# Nanobody substitutions against a bacterial abasic site processing protein

The target was a bacterial abasic site processing protein, possibly a single domain of it. The site combined strand and loop residues near the start of its chain with a helix and loop much further along, mixing many acidic side chains with hydrophobic and basic ones.

Target sequence: MCGRYTLRTQLNQVLQQFAAESSSATWEPRYNIAPTQHAPVVLIEEERRVLQTMRWGLIPSWAKEASLGAKMINARGETVAEKPAFRAAFKRRRCLIPADGYYEWRRSGAKKQPYYFHQPDDQPFAMAGLWEEWTGEIKGETHPWRSFTIITTESNDQTGKIHDRMPAILTEEDWDLWLDPEFADKPRLQKMLHPLADEEYFEIDQVSTRVNSPKNDSAECVQVEEG

Starting nanobody sequence: QVQLVESGGGLVQAGGSLRLSCAASGFDFENYTLRWYRQAPGKEREWVAAITARGGSTYYADSVKGRFTISRDNAKNTVYLQMNSLKPEDTAVYYCNVMAPYGSRGARFYWGQGTQVTVSA

Computed backbone of the complex, before any changes:
């Protein structure tokens, strides 16, 4: 389960790399983005590639309560086109989730050790996502809310040393069709959701358990721990 | 400035063929995915076909598979749609389209003005 990630890259650089315009949001570097928090998402809106912030945990449009979104932080790429929570968004509400790293925990008996996955140069990459709009009440406020989920795949051999799932990483050549709300070839879209072929894509660092608490959101979360 | 100009539409009887062309300018053509869409009167625009950068993969909507072929000539900055075995339900305005750079850092869809295809029974 992909449940923590970073976007330490400044907003201007993210916008430039993703060829997107910001509609309103400011963004400060984050080192421990967690479920239910808001984070940047890239989508097509009104014919343009835009960056918006959305709540992590997709709330299906038919949901009675926002709390259902807490169960929808990931969507398995192998079944995403068929699942009731995701199939409508898969048709027309695809997005990219910018990240410059993510965390996974390796099990060793009763202990879980966090590891940080990032490119050698810490460049941002795109996780495949879906978004949805739901109208309802969260903490006393009723209005349309936008929320997203991160699509996952099986790990490749590199990432599988730590955990059996990884985020679906989309290379730039796929972004255009993935984002196009009118591109309706389900088999082709689903085929984009494969384990990352490049087995040398990431550096994988052991980090302290400080990241386990989402309240810890500082550069110390990505600090390498050597044995 | 990005420009897309469709041509080759016309009136044809059912079972006939047409070849549409889209001449492109104002962007690095070979590095972008080109698409055909169509819109019949009173209906929503729908995707028809796509061809990826550098003449890579091609994709087709189910309604046109086996009858339509998309191709590109990167030397001429032109994308084509060969339409065979045409049916009355293929009657529509056909548009080519690209997602290309906009402003200093953004991207957007650019559309041609379209070319009318009319298939008589």
């Amino acid at each position: 389960m992909c449940g923590r990630y970073t976007l330490r890259t400044q907003l201007n650089q993210v916008l430039q790399q993703f060829a997107a315009e910001s509609s309103s949001a400011t963004w400060e570097p984050r080192y421990n983005i967690a479920p239910t928090q808001h984070a940047p998402v890239v989508l097509i809106e009104e014919e343009r590639r835009v960056l918006q912030t959305m709540r992590w945990g997709l709330i299906p449009s038919w949901a009675k309560e926002a709390s259902l979104g807490a169960k929808m932080i990931n969507a398995r790429g192998e079944t995403v086109a068929e699942k009731p929570a995701f199939r409508a968004a898969f048709k027309r509400r695809r997005c990219l989730i910018p990240a410059d790293g993510y965390y996974e925990w390796r099990r060793s008996g009763a202990k879980k050790q966090p590891y940080y996955f990032h490119q050698p140069d810490d460049q941002p990459f795109a996780m495949a996502g879906l978004w949805e709009e739901w109208t309802g009440e969260i903490k006393g406020e009723t209005h349309p809310w936008r929320s997203f989920t991160i699509i996952t795949t099986e790990s490749n051999d590199q990432t599988g040393k730590i955990h059996d799932r990884m985020p679906a990483i989309l290379t730039e050549e796929d972004w255009d069709l993935w984002l196009d709300p009118e591109f309706a070839d389900k088999p082709r879209l689903q085929k984009m959701l494969h384990p990352l072929a490049d087995e040398e894509y990431f550096e994988i660092d052991q980090v302290s358990t400080r990241v386990n608490s989402p309240k810890n959101d500082s550069a110390e979360c990505v600090q390498v721990e050597e044995g | 400035q990005v420009q897309l100009v469709e041509s080759g539409g016309g009136l044809v009887q059912a079972g006939g063929s047409l070849r549409l062309s889209c001449a492109a300018s104002g962007f690095d053509f070979e590095n972008y995915t080109l698409r055909w869409y169509r819109q019949a009167p009173g209906k929503e625009r729908e995707w028809v076909a796509a061809i990826t950068a550098r003449g890579g993969s091609t994709y087709y909507a189910d309604s046109v598979k086996g009858r339509f072929t998309i191709s590109r000539d990167n030397a001429k900055n032109t994308v084509y749609l060969q339409m065979n075995s045409l049916k009355p339900e293929d009657t529509a305005v056909y548009y080519c389209n690209v997602m290309a750079p906009y402003g200093s850092r953004g991207a957007r869809f650019y559309w041609g003005q379209g070319t009318q295809v009319t298939v008589s029974a």

All structures and outcomes described here were computed predictions, and none was verified by measurement. Residues are numbered sequentially along each chain, not by an antibody scheme. Each round made substitutions in the parent sequence, meaning the best binder design up to that point.

## Round 1: glycine 106 to threonine, phenylalanine 109 to lysine

Both substitutions lay in the binder's third binding loop, CDR3. Gly106 had grazed target Ala19, Ala20 and Glu21. Phe109 had rested against target Ile44, Glu47 and Asp180, with a backbone hydrogen bond to Glu47.

The variant was predicted to bind far less avidly than the parent sequence. It had no reliable placement on the target, so contacts could not explain the loss. Threonine may have restricted a flexible loop, but neither substitution could be blamed alone.

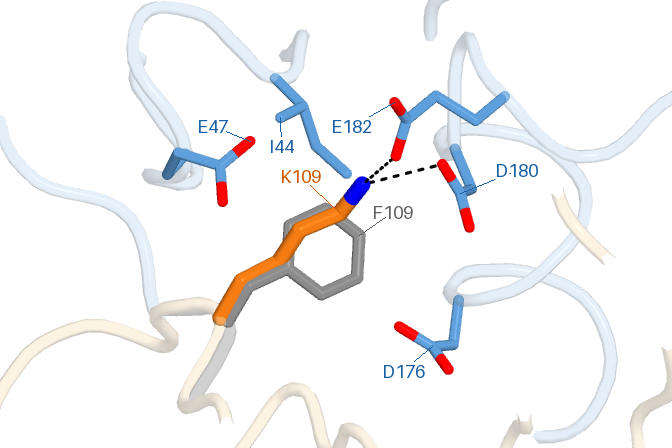
Phenylalanine 109 to lysine, with the old side chain gray, the new one orange, and target Ile44, Glu47, Asp180 and Glu182 blue. Here and below, any dashes link polar atoms that lie close in one sampled model; only those that persist from model to model count as bonds in the text.

## Round 2: threonine 33 to arginine

Binder Thr33, in CDR1, had leaned on target Leu177. Replacing it with arginine resulted in a large predicted loss of binding, and no dependable bound structure emerged. Although the nearby target surface was acidic, arginine was probably too long for this position.

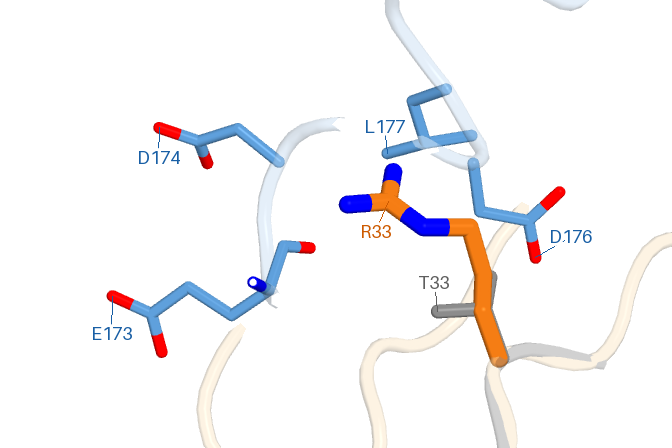
Threonine 33 to arginine, overlaid on the parent's pose, near target Glu173, Asp174, Asp176 and Leu177.

## Round 3: arginine 35 to tyrosine, tyrosine 102 to leucine

Binder Arg35, in CDR1, had formed salt bridges with target Asp176 and Asp180 and a hydrogen bond to the Asp176 backbone. Binder Tyr102, in CDR3, had touched target Glu21 and Arg48, hydrogen bonding to the latter.

The binder received tyrosine and leucine in their places, and its modelled grip was greatly loosened. Its position on the target became uncertain. Removing a positive charge from between the aspartates was a plausible cause, though leucine may have contributed.

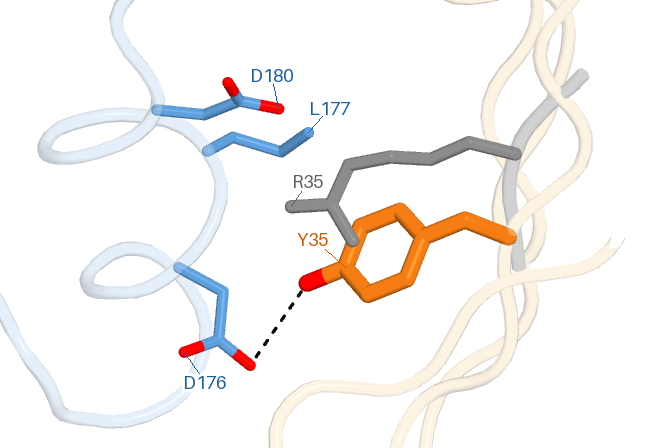
Arginine 35 to tyrosine, beside target Asp176, Leu177 and Asp180.

## Round 4: phenylalanine 109 to arginine

Arginine replaced the binder ring that had lain against target Ile44, Glu47 and Asp180. All told, the variant was predicted to bind about as well as the parent sequence, and it was not kept.

Arg109 retained the backbone bond to target Glu47 and formed salt bridges with Glu47 and Asp180, but left Ile44. Elsewhere, binder Arg105 traded target Leu15 for a salt bridge with Glu21, which binder Tyr102 no longer touched. The new charge pairing may have just offset the lost packing.

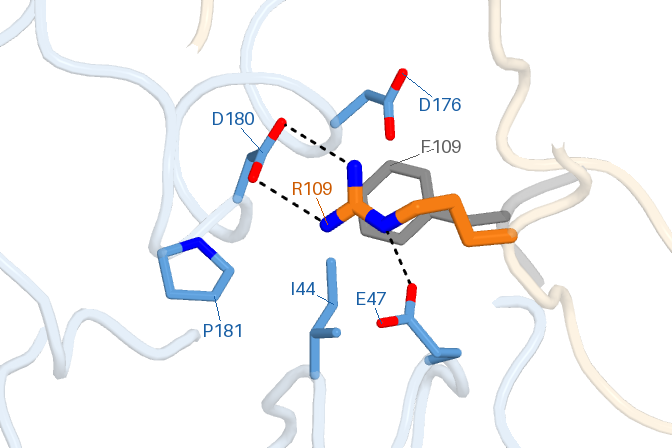
Phenylalanine 109 to arginine, among target Ile44, Glu47 and Asp180.

## Round 5: arginine 35 to histidine, methionine 99 to lysine

Binder Arg35 had paired with target Asp176 and Asp180, while Met99, in CDR3, had sat against target Ile44 and Asp176. On this prediction, histidine and lysine in their places made binding far weaker.

No trustworthy complex was obtained. Histidine is short and mostly uncharged, and lysine would bring a charge beside the target's hydrophobic Ile44, so either could have done harm.

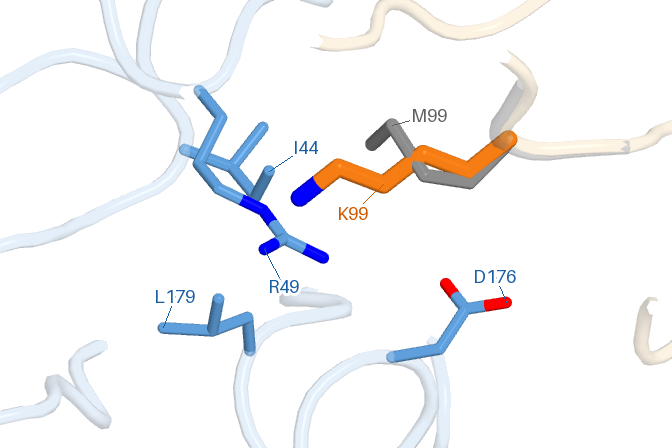
Methionine 99 to lysine, overlaid on the parent's pose, near target Ile44, Arg49, Asp176 and Leu179.

## Round 6: arginine 105 to lysine, alanine 107 to aspartate, arginine 108 to glutamate

In the binder's CDR3, Arg105 had touched target Leu15, and Ala107 had made backbone hydrogen bonds with target Ala19 and Arg49. Binder Arg108 had lain against target Arg48 despite their like charges.

This variant was expected to bind far less avidly than the parent sequence, and it could not be placed with confidence. The added acids may have been repelled by target Glu21 and Glu47, but the individual effects were not separable.

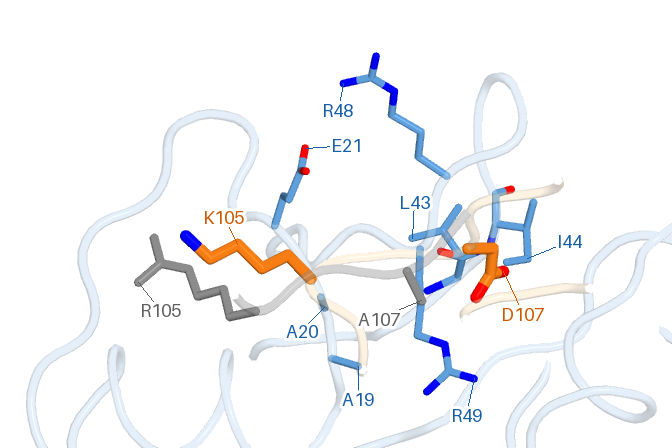
Alanine 107 to aspartate and arginine 105 to lysine, overlaid on the parent's pose, near target Ala19, Glu21, Arg48 and Arg49.

## Round 7: arginine 35 to asparagine

Binder Arg35, the partner of target Asp176 and Asp180, was changed alone. When the binder took on asparagine, the computed result was a large loss of binding.

No credible bound arrangement remained. Asparagine can form hydrogen bonds, but it presumably lacked the reach and charge that these aspartates called for.

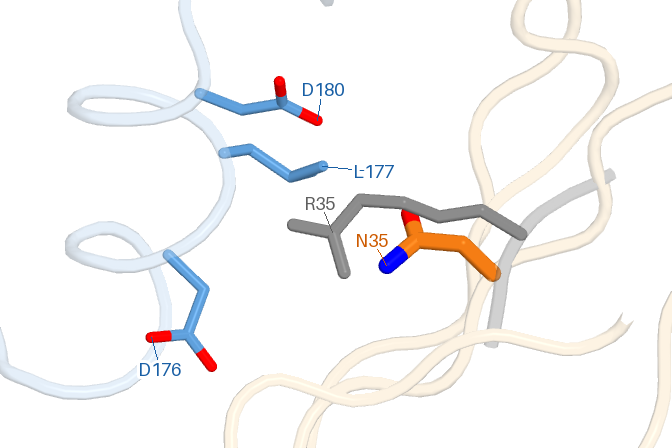
Arginine 35 to asparagine, beside target Asp176, Leu177 and Asp180.

## Round 8: tyrosine 59 to arginine, phenylalanine 109 to isoleucine

Binder Tyr59, in CDR2, had nestled against target Leu177, Phe183 and Arg188, and binder Phe109 against target Ile44, Glu47 and Asp180. The rings gave way to arginine and isoleucine, and the predicted grip was much loosened.

The complex was too uncertain to read. Arginine may have been repelled by target Arg188, and branched isoleucine may have fitted poorly where a flat ring had been.

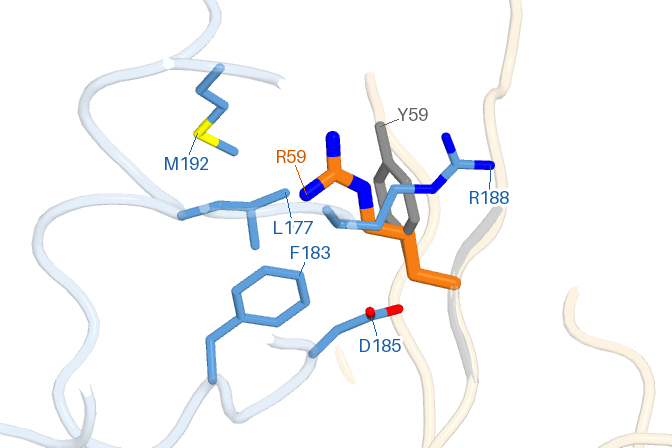
Tyrosine 59 to arginine, overlaid on the parent's pose, near target Leu177, Phe183 and Arg188.

## Round 9: tyrosine 102 to glutamate, phenylalanine 109 to tyrosine

Binder Tyr102 had contacted target Glu21 and Arg48, and binder Phe109 had spanned target Ile44, Glu47 and Asp180. Overall, the variant's modelled binding was little different, and the parent sequence stayed.

Glu102 formed a salt bridge with target Arg48. Tyr109 kept its contacts with target Ile44 and Glu47 and hydrogen bonded to Asp180. Binder Arg105 left target Leu15 for Glu21, which also brought it near the like-charged Arg48. These exchanges appeared to balance.

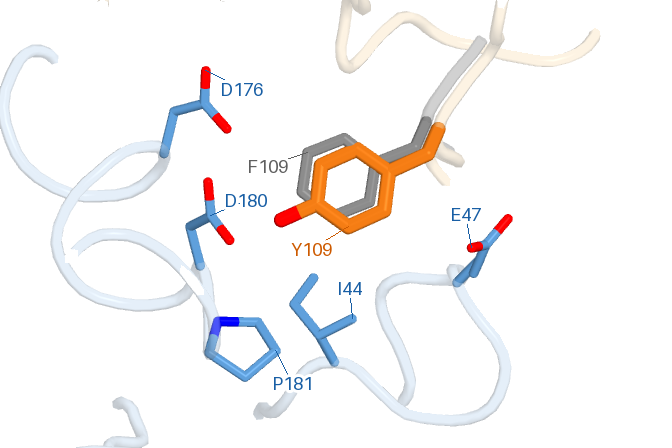
Phenylalanine 109 to tyrosine, among target Ile44, Glu47 and Asp180.

## Round 10: arginine 35 to tyrosine

Tyrosine again replaced the binder arginine that bridged target Asp176 and Asp180, this time with no accompanying change. By this prediction, the substitution made binding far weaker.

The binder had no well-defined placement, probably because a bulky neutral ring could not stand in for the salt bridges. This substitution was therefore enough to account for round 3, leaving the effect of leucine 102 unknown.

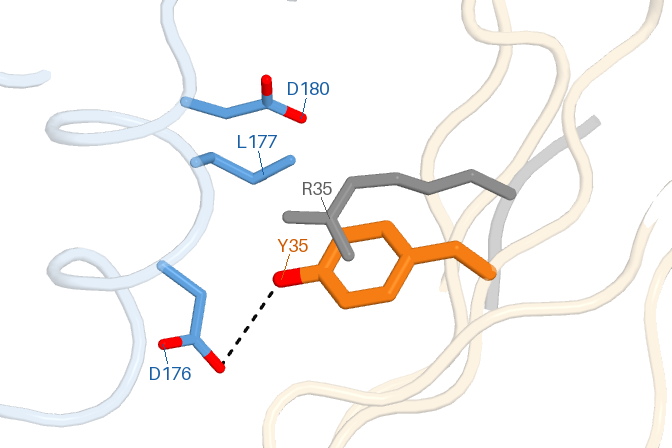
Arginine 35 to tyrosine, with target Asp176, Leu177 and Asp180.

## Round 11: arginine 35 to serine, glycine 106 to valine

Binder Arg35 had held target Asp176 and Asp180, whereas binder Gly106 had only brushed target Ala19 to Glu21. The variant was predicted to bind less avidly than the parent sequence.

Ser35 made no lasting contact, while Val106 settled against target Ala20 and Glu21. Binder Ala107 gained packing with target Arg49, but binder Tyr102 and Arg105 lost theirs with target Glu21 and Leu15, respectively. The missing salt bridges likely drove the loss. It was milder than with earlier replacements of Arg35, though valine's part in that was not isolated.

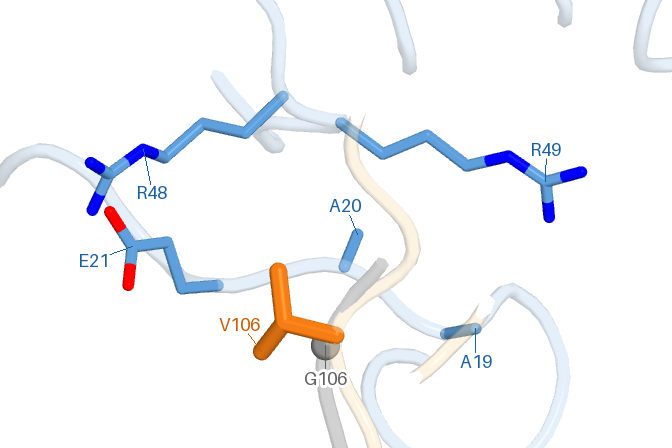
Glycine 106 to valine, near target Ala19, Ala20, Glu21, Arg48 and Arg49.

## Round 12: arginine 35 to lysine, alanine 107 to methionine

Binder Arg35 had engaged target Asp176 and Asp180, and binder Ala107 had met target Ala19 and Arg49 through backbone bonds alone. Taking on lysine and methionine brought an improvement in predicted binding, and this variant became the parent sequence.

Lys35 kept the salt bridges, though not the hydrogen bond to the target's Asp176 backbone. Met107 preserved its backbone bonds and added packing against target Ala19 and Arg49. The gain plausibly came from covering more surface while conserving the charge, but the substitutions were only tested together.

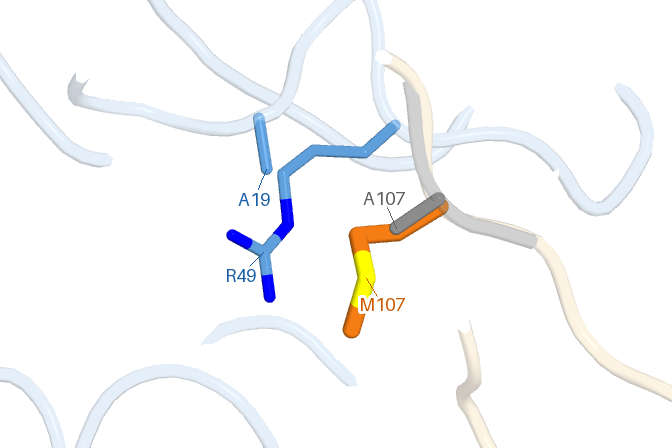
Alanine 107 to methionine, beside target Ala19 and Arg49.

## Round 13: arginine 105 to glutamine

In the new parent sequence, binder Arg105 hydrogen bonded to target Asn12 and rested on Leu15. It was changed to glutamine, and the modelled grip stayed much as it was, so the substitution was not carried forward.

Gln105 only skimmed target Leu15, Gln16 and Ala20. The arginine's contacts had apparently contributed little.

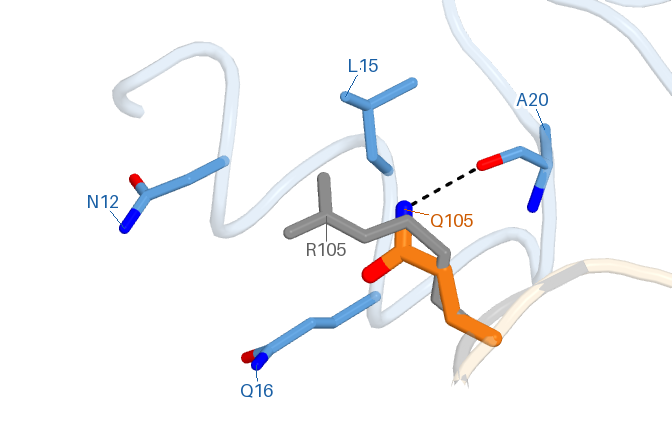
Arginine 105 to glutamine, near target Asn12, Leu15, Gln16 and Ala20.

## Round 14: phenylalanine 109 to lysine

Binder Phe109 now lay against target Ile44, Glu47, Asp180 and Pro181. All told, the lysine variant was predicted to bind more strongly, and it became the parent sequence.

Lys109 kept the backbone bond and packing with target Glu47 and formed salt bridges with Asp180 and Glu182. Binder Arg108 paired with target Glu21, and binder Met99 shifted from target Asp176 to Arg49. Binder Tyr102 lost its packing with target Glu21 and its hydrogen bond to Arg48.

Lysine probably suited this acidic cluster, reaching target Glu182 as arginine had not in round 4. Its different fate in round 1 could have reflected either the accompanying Thr106 or the earlier parent sequence.

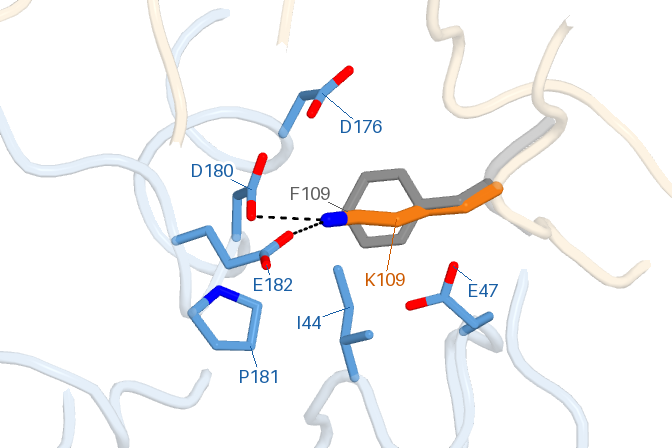
Phenylalanine 109 to lysine, among target Ile44, Glu47, Asp180, Pro181 and Glu182.

## Round 15: glutamate 30 to serine, threonine 33 to valine, arginine 105 to lysine

In the binder's CDR1, Glu30 had no persistent contact, and Thr33 by now only grazed target Asp176 and Leu177. Binder Arg105 still met target Asn12 and Leu15. On this prediction, the substitutions together made binding stronger, and all were kept.

Val33 packed against target Asp176, Ser30 remained unengaged, and Lys105 lightly touched target Ala20 and Glu21. The binder's framework Trp47 gained contact with target Glu182. A closer fit at position 33 or less negative charge facing an acidic site may have helped, but no single substitution could be credited.

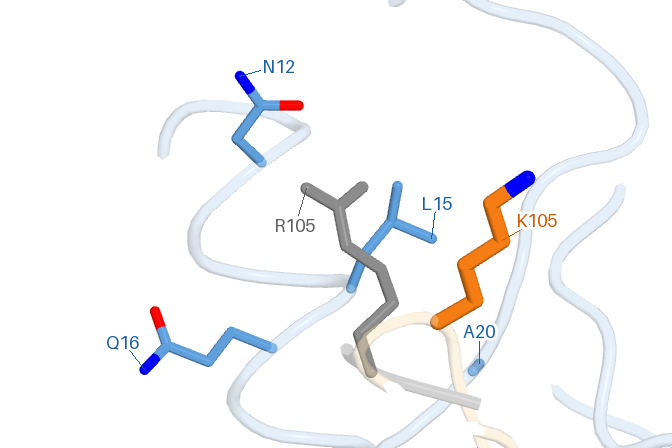
Arginine 105 to lysine, near target Asn12, Leu15, Gln16 and Ala20.

## The final design

The round 15 variant was the best overall, with a confidently modelled interface and far stronger predicted binding than the start. It carried Ser30, Val33, Lys35, Lys105, Met107 and Lys109.

Final sequence: QVQLVESGGGLVQAGGSLRLSCAASGFDFSNYVLKWYRQAPGKEREWVAAITARGGSTYYADSVKGRFTISRDNAKNTVYLQMNSLKPEDTAVYYCNVMAPYGSKGMRKYWGQGTQVTVSA

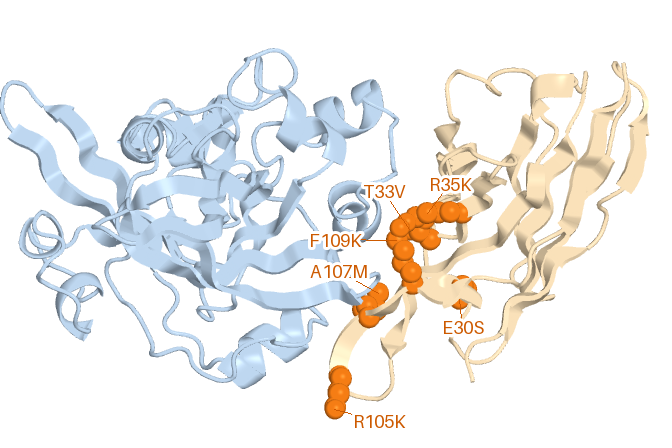
The whole final complex, with the target pale blue, the binder pale orange and the side chains that differ from the start as orange spheres.

## What this target wanted from a binder

The predictions favored long, positively charged side chains facing target Asp176, Asp180 and Glu182. Binder position 35 did well only with arginine or lysine. At binder position 109, lysine outdid phenylalanine once Lys35 and Met107 were present, while arginine and tyrosine had earlier been tolerated.

Around those charges, the favored designs offered hydrophobic packing: a compact valine at 33, methionine at 99 against target Ile44, and methionine at 107 against target Ala19 and Arg49. They preserved the backbone hydrogen bonds of binder positions 107 and 109, along with binder Tyr59 against target Leu177, Phe183 and Arg188. The binder's framework Tyr37, Arg45, Trp47 and Trp111 also formed part of the interface but were never varied. Its positions 102 and 105 appeared more forgiving.

The predictions argued against neutral residues at binder position 35 and arginine at 33. With less certainty, because they were tried only in combinations, they also disfavored acids at 107 and 108, positive charges at 59 and 99, isoleucine at 109 and branched residues at 106.